# Engineering a nanobody against a Cellulomonas STAS domain-containing protein

Target, a STAS domain-containing protein from Cellulomonas: MTTTLLDHRAAGCPPAEPLDAGDWLTATLRPTGALGREDAVRLADVLGPLSASASLVIVDLGAARIASRRVAAVLDDAGARLEHRGGGLICVNVDPDDRTHLTDAGGHAVVVDAPPSAGPDDLDDQD

Starting nanobody, numbered sequentially along its chain: QVQLAESGGGLVQAGGSLRLSCAASGRDSRILRLGWFRQAPGKERDFVAGIFPANPGAYYADSVKGRFTITRDNYKNTLYLQMDSLKPEDTAVYYCKGIGLDLQDTEPSHVWGQGTLVTVSS

All structures and binding changes here are computed predictions, not measurements.

## CDR contacts with the target's strands and loops

Round 1 makes Leu32Tyr/Phe52Tyr/Tyr59Arg in the starting nanobody, which is the reference until a variant surpasses it. Leu32 rests on target Ile90, Phe52 on target Leu56, Gly87 and Gly88, and Tyr59 on target Gly86. The variant underperforms in silico. It has no reliable pose, but added hydroxyls and charge may suit this largely nonpolar patch poorly.

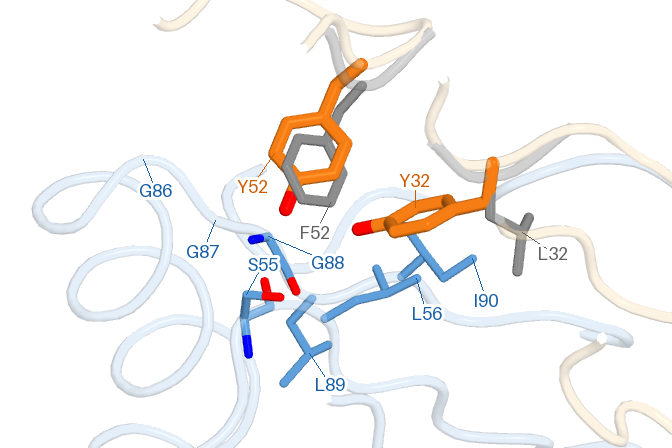
Phe52Tyr/Leu32Tyr is overlaid on the reference pose near target Leu56 and Ile90, with old side chains gray, new ones orange and target residues blue. Dashes in these pictures mark polar contacts in a single prediction; only those that persist from model to model count as bonds in the text.

Round 2, Arg33Ile/Ile99Val, changes two neighbors of target Trp24, with Ile99 also reaching target Leu56. The pair is predicted to be harmful. Its placement is uncertain, though the shorter valine may cover less hydrophobic surface.

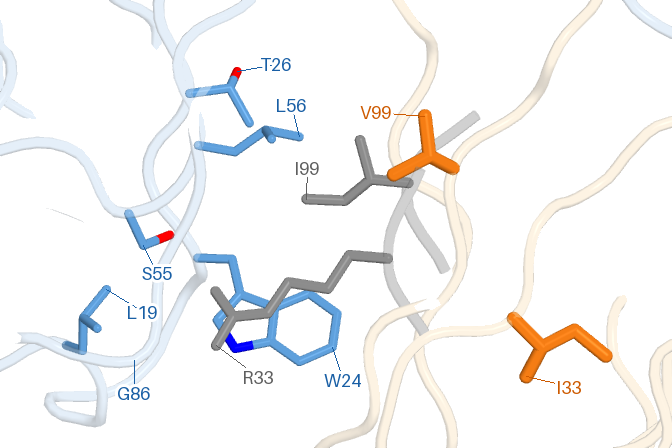
Ile99Val/Arg33Ile is overlaid on the reference pose beside target Trp24 and Leu56.

Round 3 tests Arg30Lys/Gly35Leu/Phe52Leu. Binder Arg30 lies along target Val112 to Pro115 and hydrogen-bonds to the Asp113 backbone, Gly35 grazes target Trp24, and Phe52 covers the target's glycine loop. This combination underperforms in silico, and without a dependable pose the cause stays open.

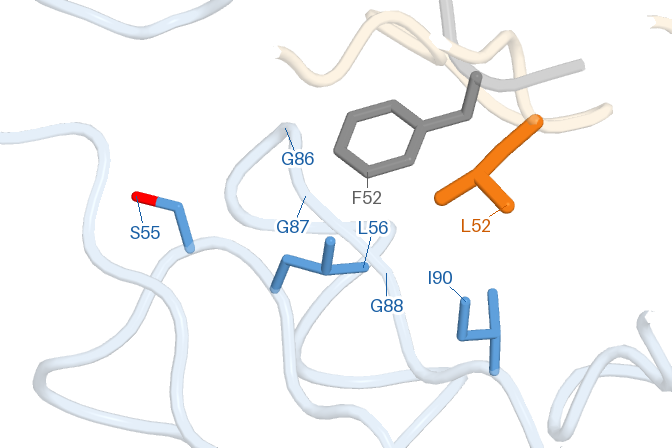
Phe52Leu is shown near target Leu56, Gly87 and Gly88.

In round 4, Leu34Trp/Gly35Arg/Phe52Leu enlarges two residues that skim target Trp24 and removes the ring over target Gly87 and Gly88. The predicted effect is harmful. The new contacts are unresolved, but crowding or loss of the flat ring could contribute.

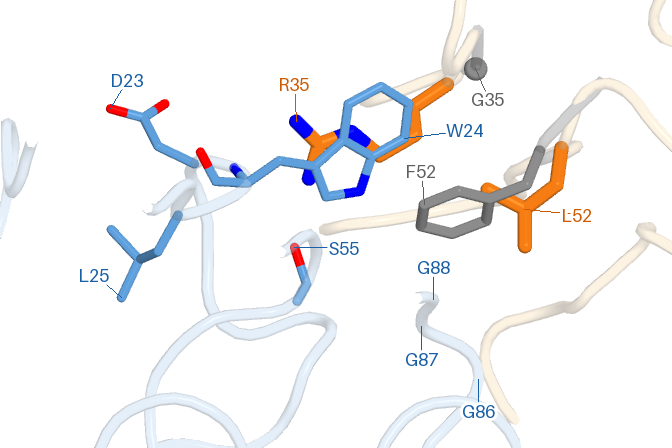
Phe52Leu/Gly35Arg is superimposed on the reference pose near target Trp24 and Gly87.

## CDR1 and CDR3, from the target's tail to Trp24

Round 5, Asp28Gly, removes a CDR1 side chain with no stable target partner. It is predicted to be harmless but brings no gain, so the reference stays. The pose shifts and Gly28 only brushes target Asp124, suggesting that this position contributes little.

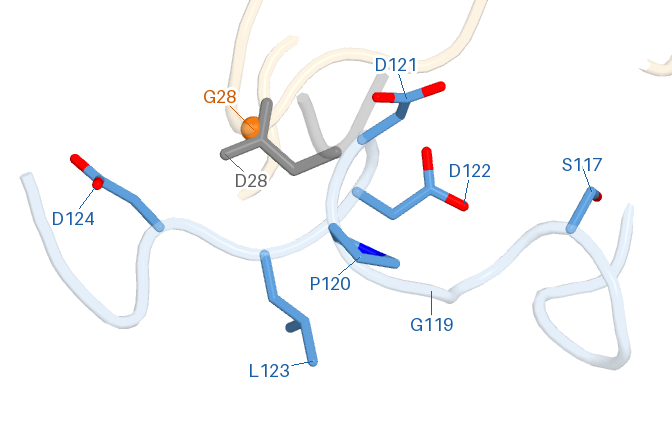
Asp28Gly is shown near target Asp121 to Asp124.

Round 6 introduces Arg30Asn/Gly35Asp/Thr106Arg. Binder Arg30 spans target Val112 to Pro115, Gly35 borders target Trp24, and Thr106 makes a backbone hydrogen bond with the target's own Arg30. In silico, the variant underperforms. No clear pose emerges, although asparagine may be too short to replace the arginine's contacts.

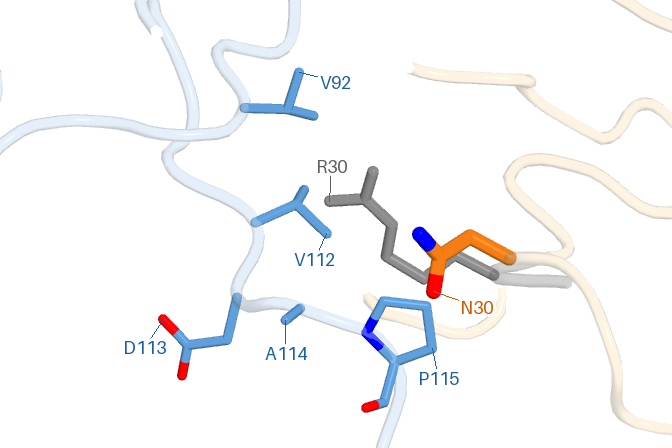
Arg30Asn is overlaid on the reference pose beside target Val112 to Pro115.

Round 7, Ile99Gly/Pro108Asn, alters CDR3 where Ile99 meets target Trp24 and Leu56 and Pro108 meets target Ile58. These substitutions are predicted to be harmful. The geometry is uncertain, but losing two nonpolar side chains plausibly leaves the target's hydrophobic strand poorly covered.

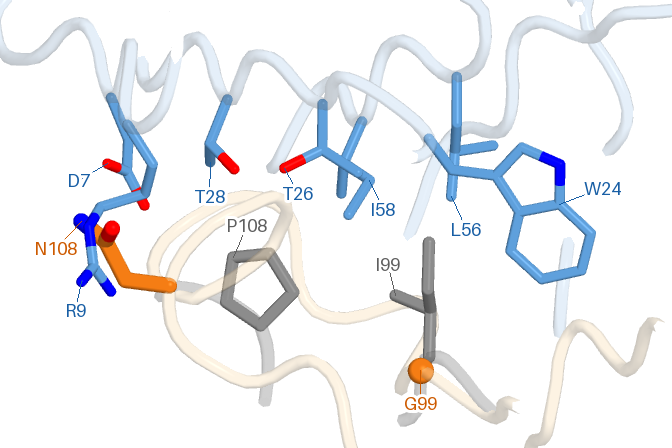
Pro108Asn/Ile99Gly is superimposed on the reference pose near target Trp24, Leu56 and Ile58.

Round 8 makes Arg27Phe/Asp28Ser/Asp102Asn. Arg27 touches target Asp125, while neither binder aspartate has a lasting partner. The variant roughly matches the reference in silico and is not kept. Its pose is unresolved, but the result suggests that these three charges are dispensable as a group.

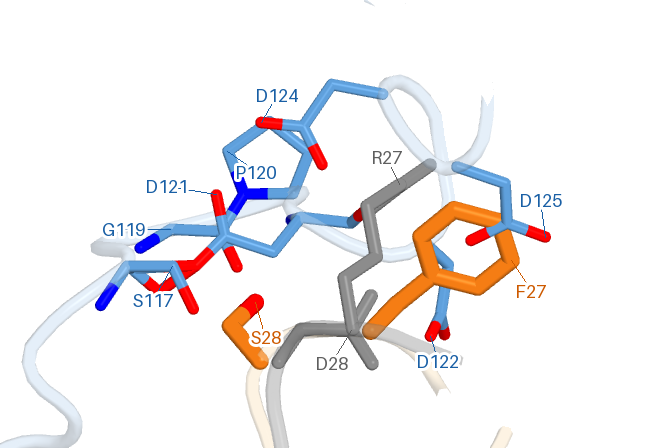
Arg27Phe/Asp28Ser is overlaid on the reference pose near target Asp124 and Asp125.

In round 9, Asp28Leu/Leu34Ile/Ile99Leu replaces the unpartnered aspartate, a light contact with target Trp24, and the isoleucine against target Trp24 and Leu56. The set is predicted to be harmful. No trustworthy pose shows why, though side-chain branching near Trp24 may matter.

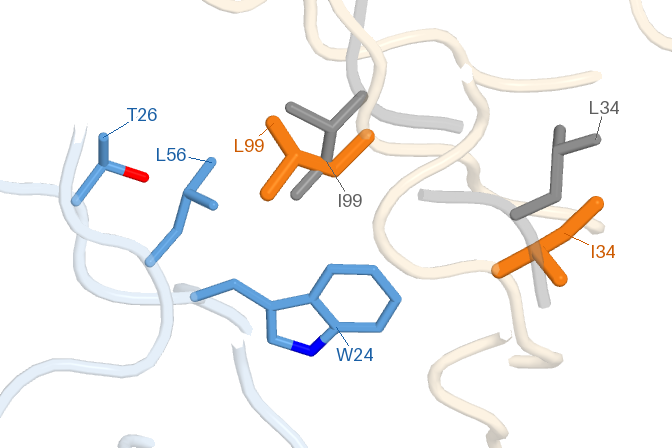
Ile99Leu/Leu34Ile is shown with target Trp24, Thr26 and Leu56.

Round 10 tests Arg33Ile/Phe52Trp/Leu101Asn. Arg33 leans on target Trp24, Phe52 covers the target's glycine loop, and Leu101 just reaches target Pro115. The design underperforms in silico and cannot be placed reliably. Tryptophan may be oversized here, but its effect is not isolated.

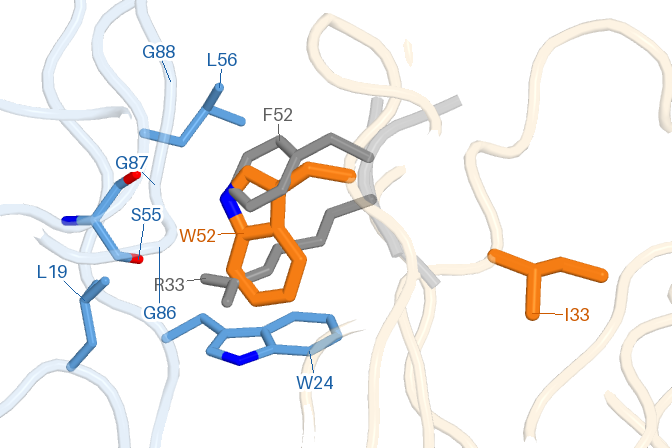
Phe52Trp/Arg33Ile is superimposed on the reference pose near target Trp24 and Gly86 to Gly88.

Round 11, Arg30Met/Arg33Ile, removes the arginines that contact target Val112 to Pro115 and Trp24, respectively. The change is predicted to be harmful, again without a settled pose. Arg33Ile is now common to three losing variants, which casts suspicion on it, although it never appears alone.

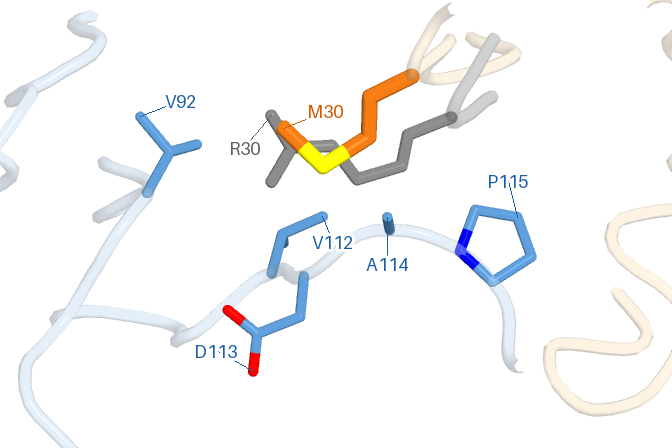
Arg30Met is shown beside target Val92 and Val112 to Pro115.

## Around CDR2 and the glycine loop

Round 12 introduces Asn55Arg/Thr106Asn/Pro108Val. Asn55 touches target Val110, Thr106 has its backbone hydrogen bond with target Arg30, and Pro108 sits on target Ile58. The variant outperforms the starting design in silico and becomes the reference.

In a shifted pose, Arg55 forms a salt bridge with Glu83 on a target helix and hydrogen-bonds to the target Gly87 backbone. Asn106 keeps the backbone bond and adds a hydrogen bond to target Asn93, while Val108 preserves the Ile58 contact. The added polar pairings probably help, but no single substitution can take the credit.

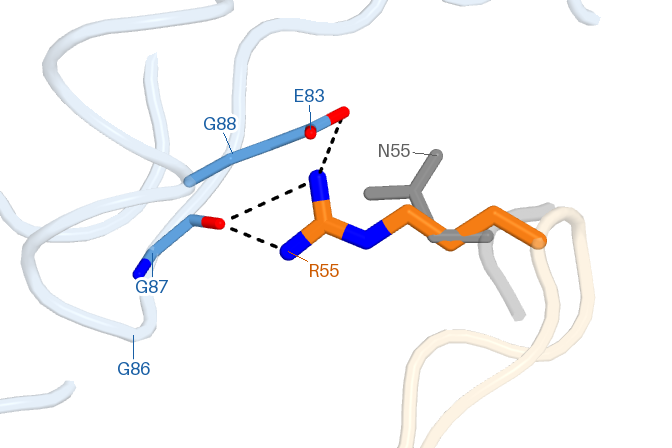
Asn55Arg is shown near target Glu83 and Gly87, with the old binder laid onto the new pose.

Round 13 makes Leu32Ile/Phe52Ile. In the new reference, Leu32 nestles against target Ile58, Ile90 and Val112, and Phe52 against target Gly87 and Gly88. The pair underperforms in silico. As the pose moves, Ile32 retains only Ile90, Ile52 merely skims the target, and binder Arg55 loses its bond to Gly87. Isoleucine, branched close to the backbone, probably reproduces neither leucine's reach nor phenylalanine's flat face.

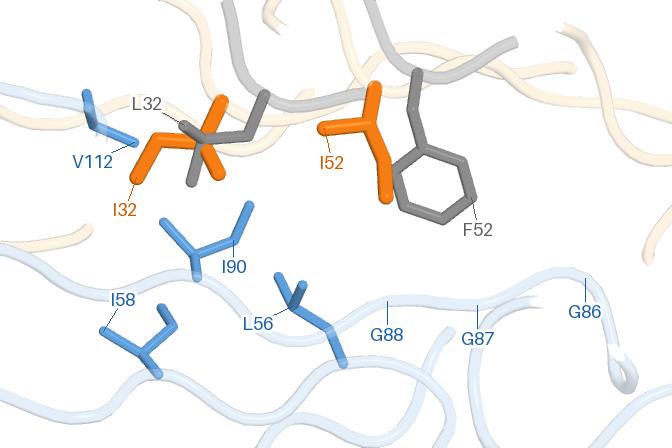
Phe52Ile/Leu32Ile is shown with target Ile58, Gly87, Gly88, Ile90 and Val112.

Round 14, Leu34Thr/Arg55Lys, changes a marginal contact with target Trp24 and the arginine linking target Glu83 and Gly87. It is predicted to be harmful. In the altered pose, Thr34 still grazes Trp24. Lys55 keeps the salt bridge and touches target Val110, but lacks the Gly87 hydrogen bond. Charge alone may be insufficient, since arginine's broad guanidinium group more readily engages two partners.

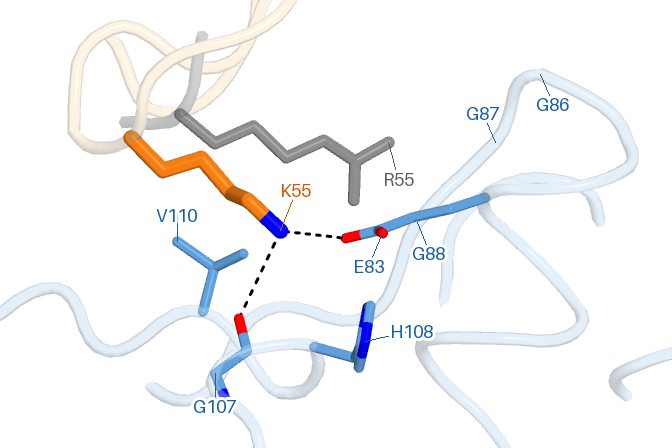
Arg55Lys is shown among target Glu83, Gly87 and Val110.

## CDR1 and its surroundings

In round 15, Arg27Leu removes a salt bridge to Asp124 in the target's acidic tail. This substitution outperforms the reference in silico by a wide margin and is carried forward.

Leu27 has no steady target contact, but the pose shifts and the framework gains several. Phe37 meets target Gly22, Arg45 hydrogen-bonds to that glycine's backbone, and Phe47 forms a backbone-to-backbone hydrogen bond with target Ala21. Releasing the tail may let the nanobody settle better. However, round 8 also removes Arg27, in another background, without benefit, so the replacement or its context probably matters.

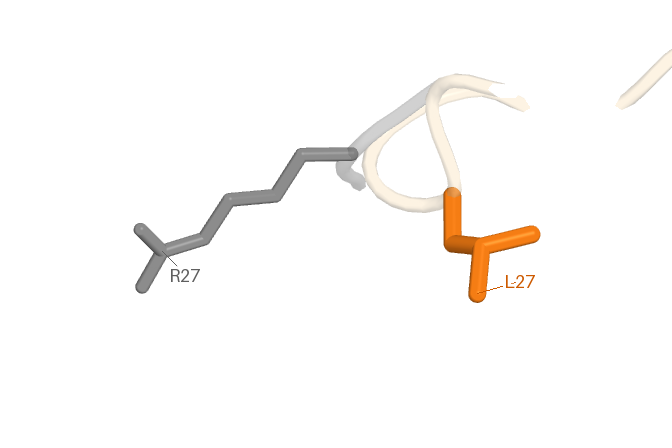
Arg27Leu is shown with the old binder laid onto the new pose and no target residue near enough to draw.

Round 16 tests Arg33Leu/Leu34His. Arg33 lies against target Trp24 and Leu56 and hydrogen-bonds to the target Gly86 backbone, while Leu34 only brushes Trp24. The pair is predicted to be helpful and is kept.

Leu33 contacts target Trp24, Ser55, Leu56 and Gly87, while His34 remains peripheral. With another shift in pose, Leu32 gains target Leu56, Ala54 gains target Val110 and Arg55 hydrogen-bonds to target His108, although Leu101 loses target Val92. Leucine may fit this hydrophobic patch better than arginine or isoleucine, but His34 could share the credit.

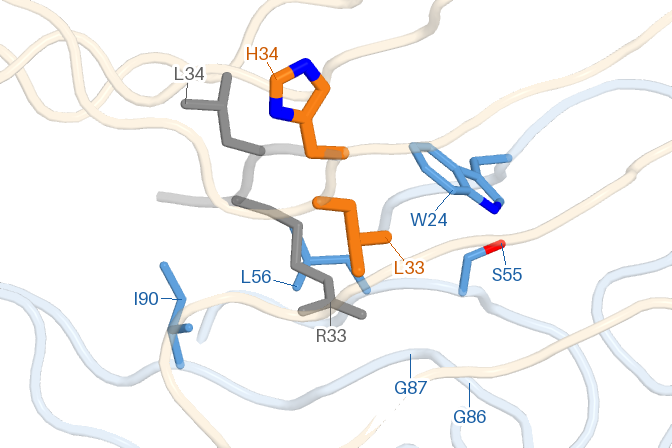
Arg33Leu/Leu34His is shown beside target Trp24, Ser55, Leu56 and Gly87.

## The whole interface

The best design carries Arg27Leu/Arg33Leu/Leu34His/Asn55Arg/Thr106Asn/Pro108Val. It far outperforms the starting nanobody in silico, and its interface is predicted with confidence.

Final sequence: QVQLAESGGGLVQAGGSLRLSCAASGLDSRILLHGWFRQAPGKERDFVAGIFPARPGAYYADSVKGRFTITRDNYKNTLYLQMDSLKPEDTAVYYCKGIGLDLQDNEVSHVWGQGTLVTVSS

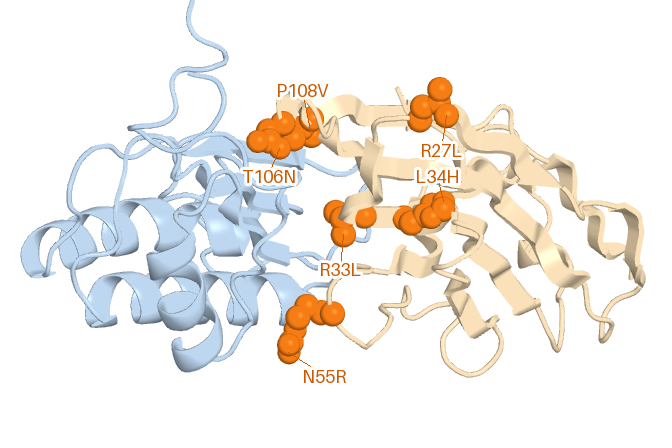
The final complex shows the target in pale blue, the binder in pale orange and the substituted side chains as orange spheres.

The predictions favor a binder that covers target Trp24, Leu56, Ile58 and Ile90 with well-fitted nonpolar side chains: leucines at 32 and 33, isoleucine at 99, valine at 108, and framework Phe37 and Phe47. Over the target's glycine loop, they favor phenylalanine at 52.

Around this center, they favor specific polar partners: Arg55 for target Glu83 and His108, Lys97 for target Asp23, Asn106 for target Asn93, and His110 for target Thr26. At 27, leucine is preferred to an arginine paired with the acidic tail.

They disfavor replacing binder Arg30, Phe52 or Ile99, enlarging Gly35, placing isoleucine at 32 or 33, and using lysine at 55. Each of these cautions comes from combined substitutions, so it is less certain for any one position.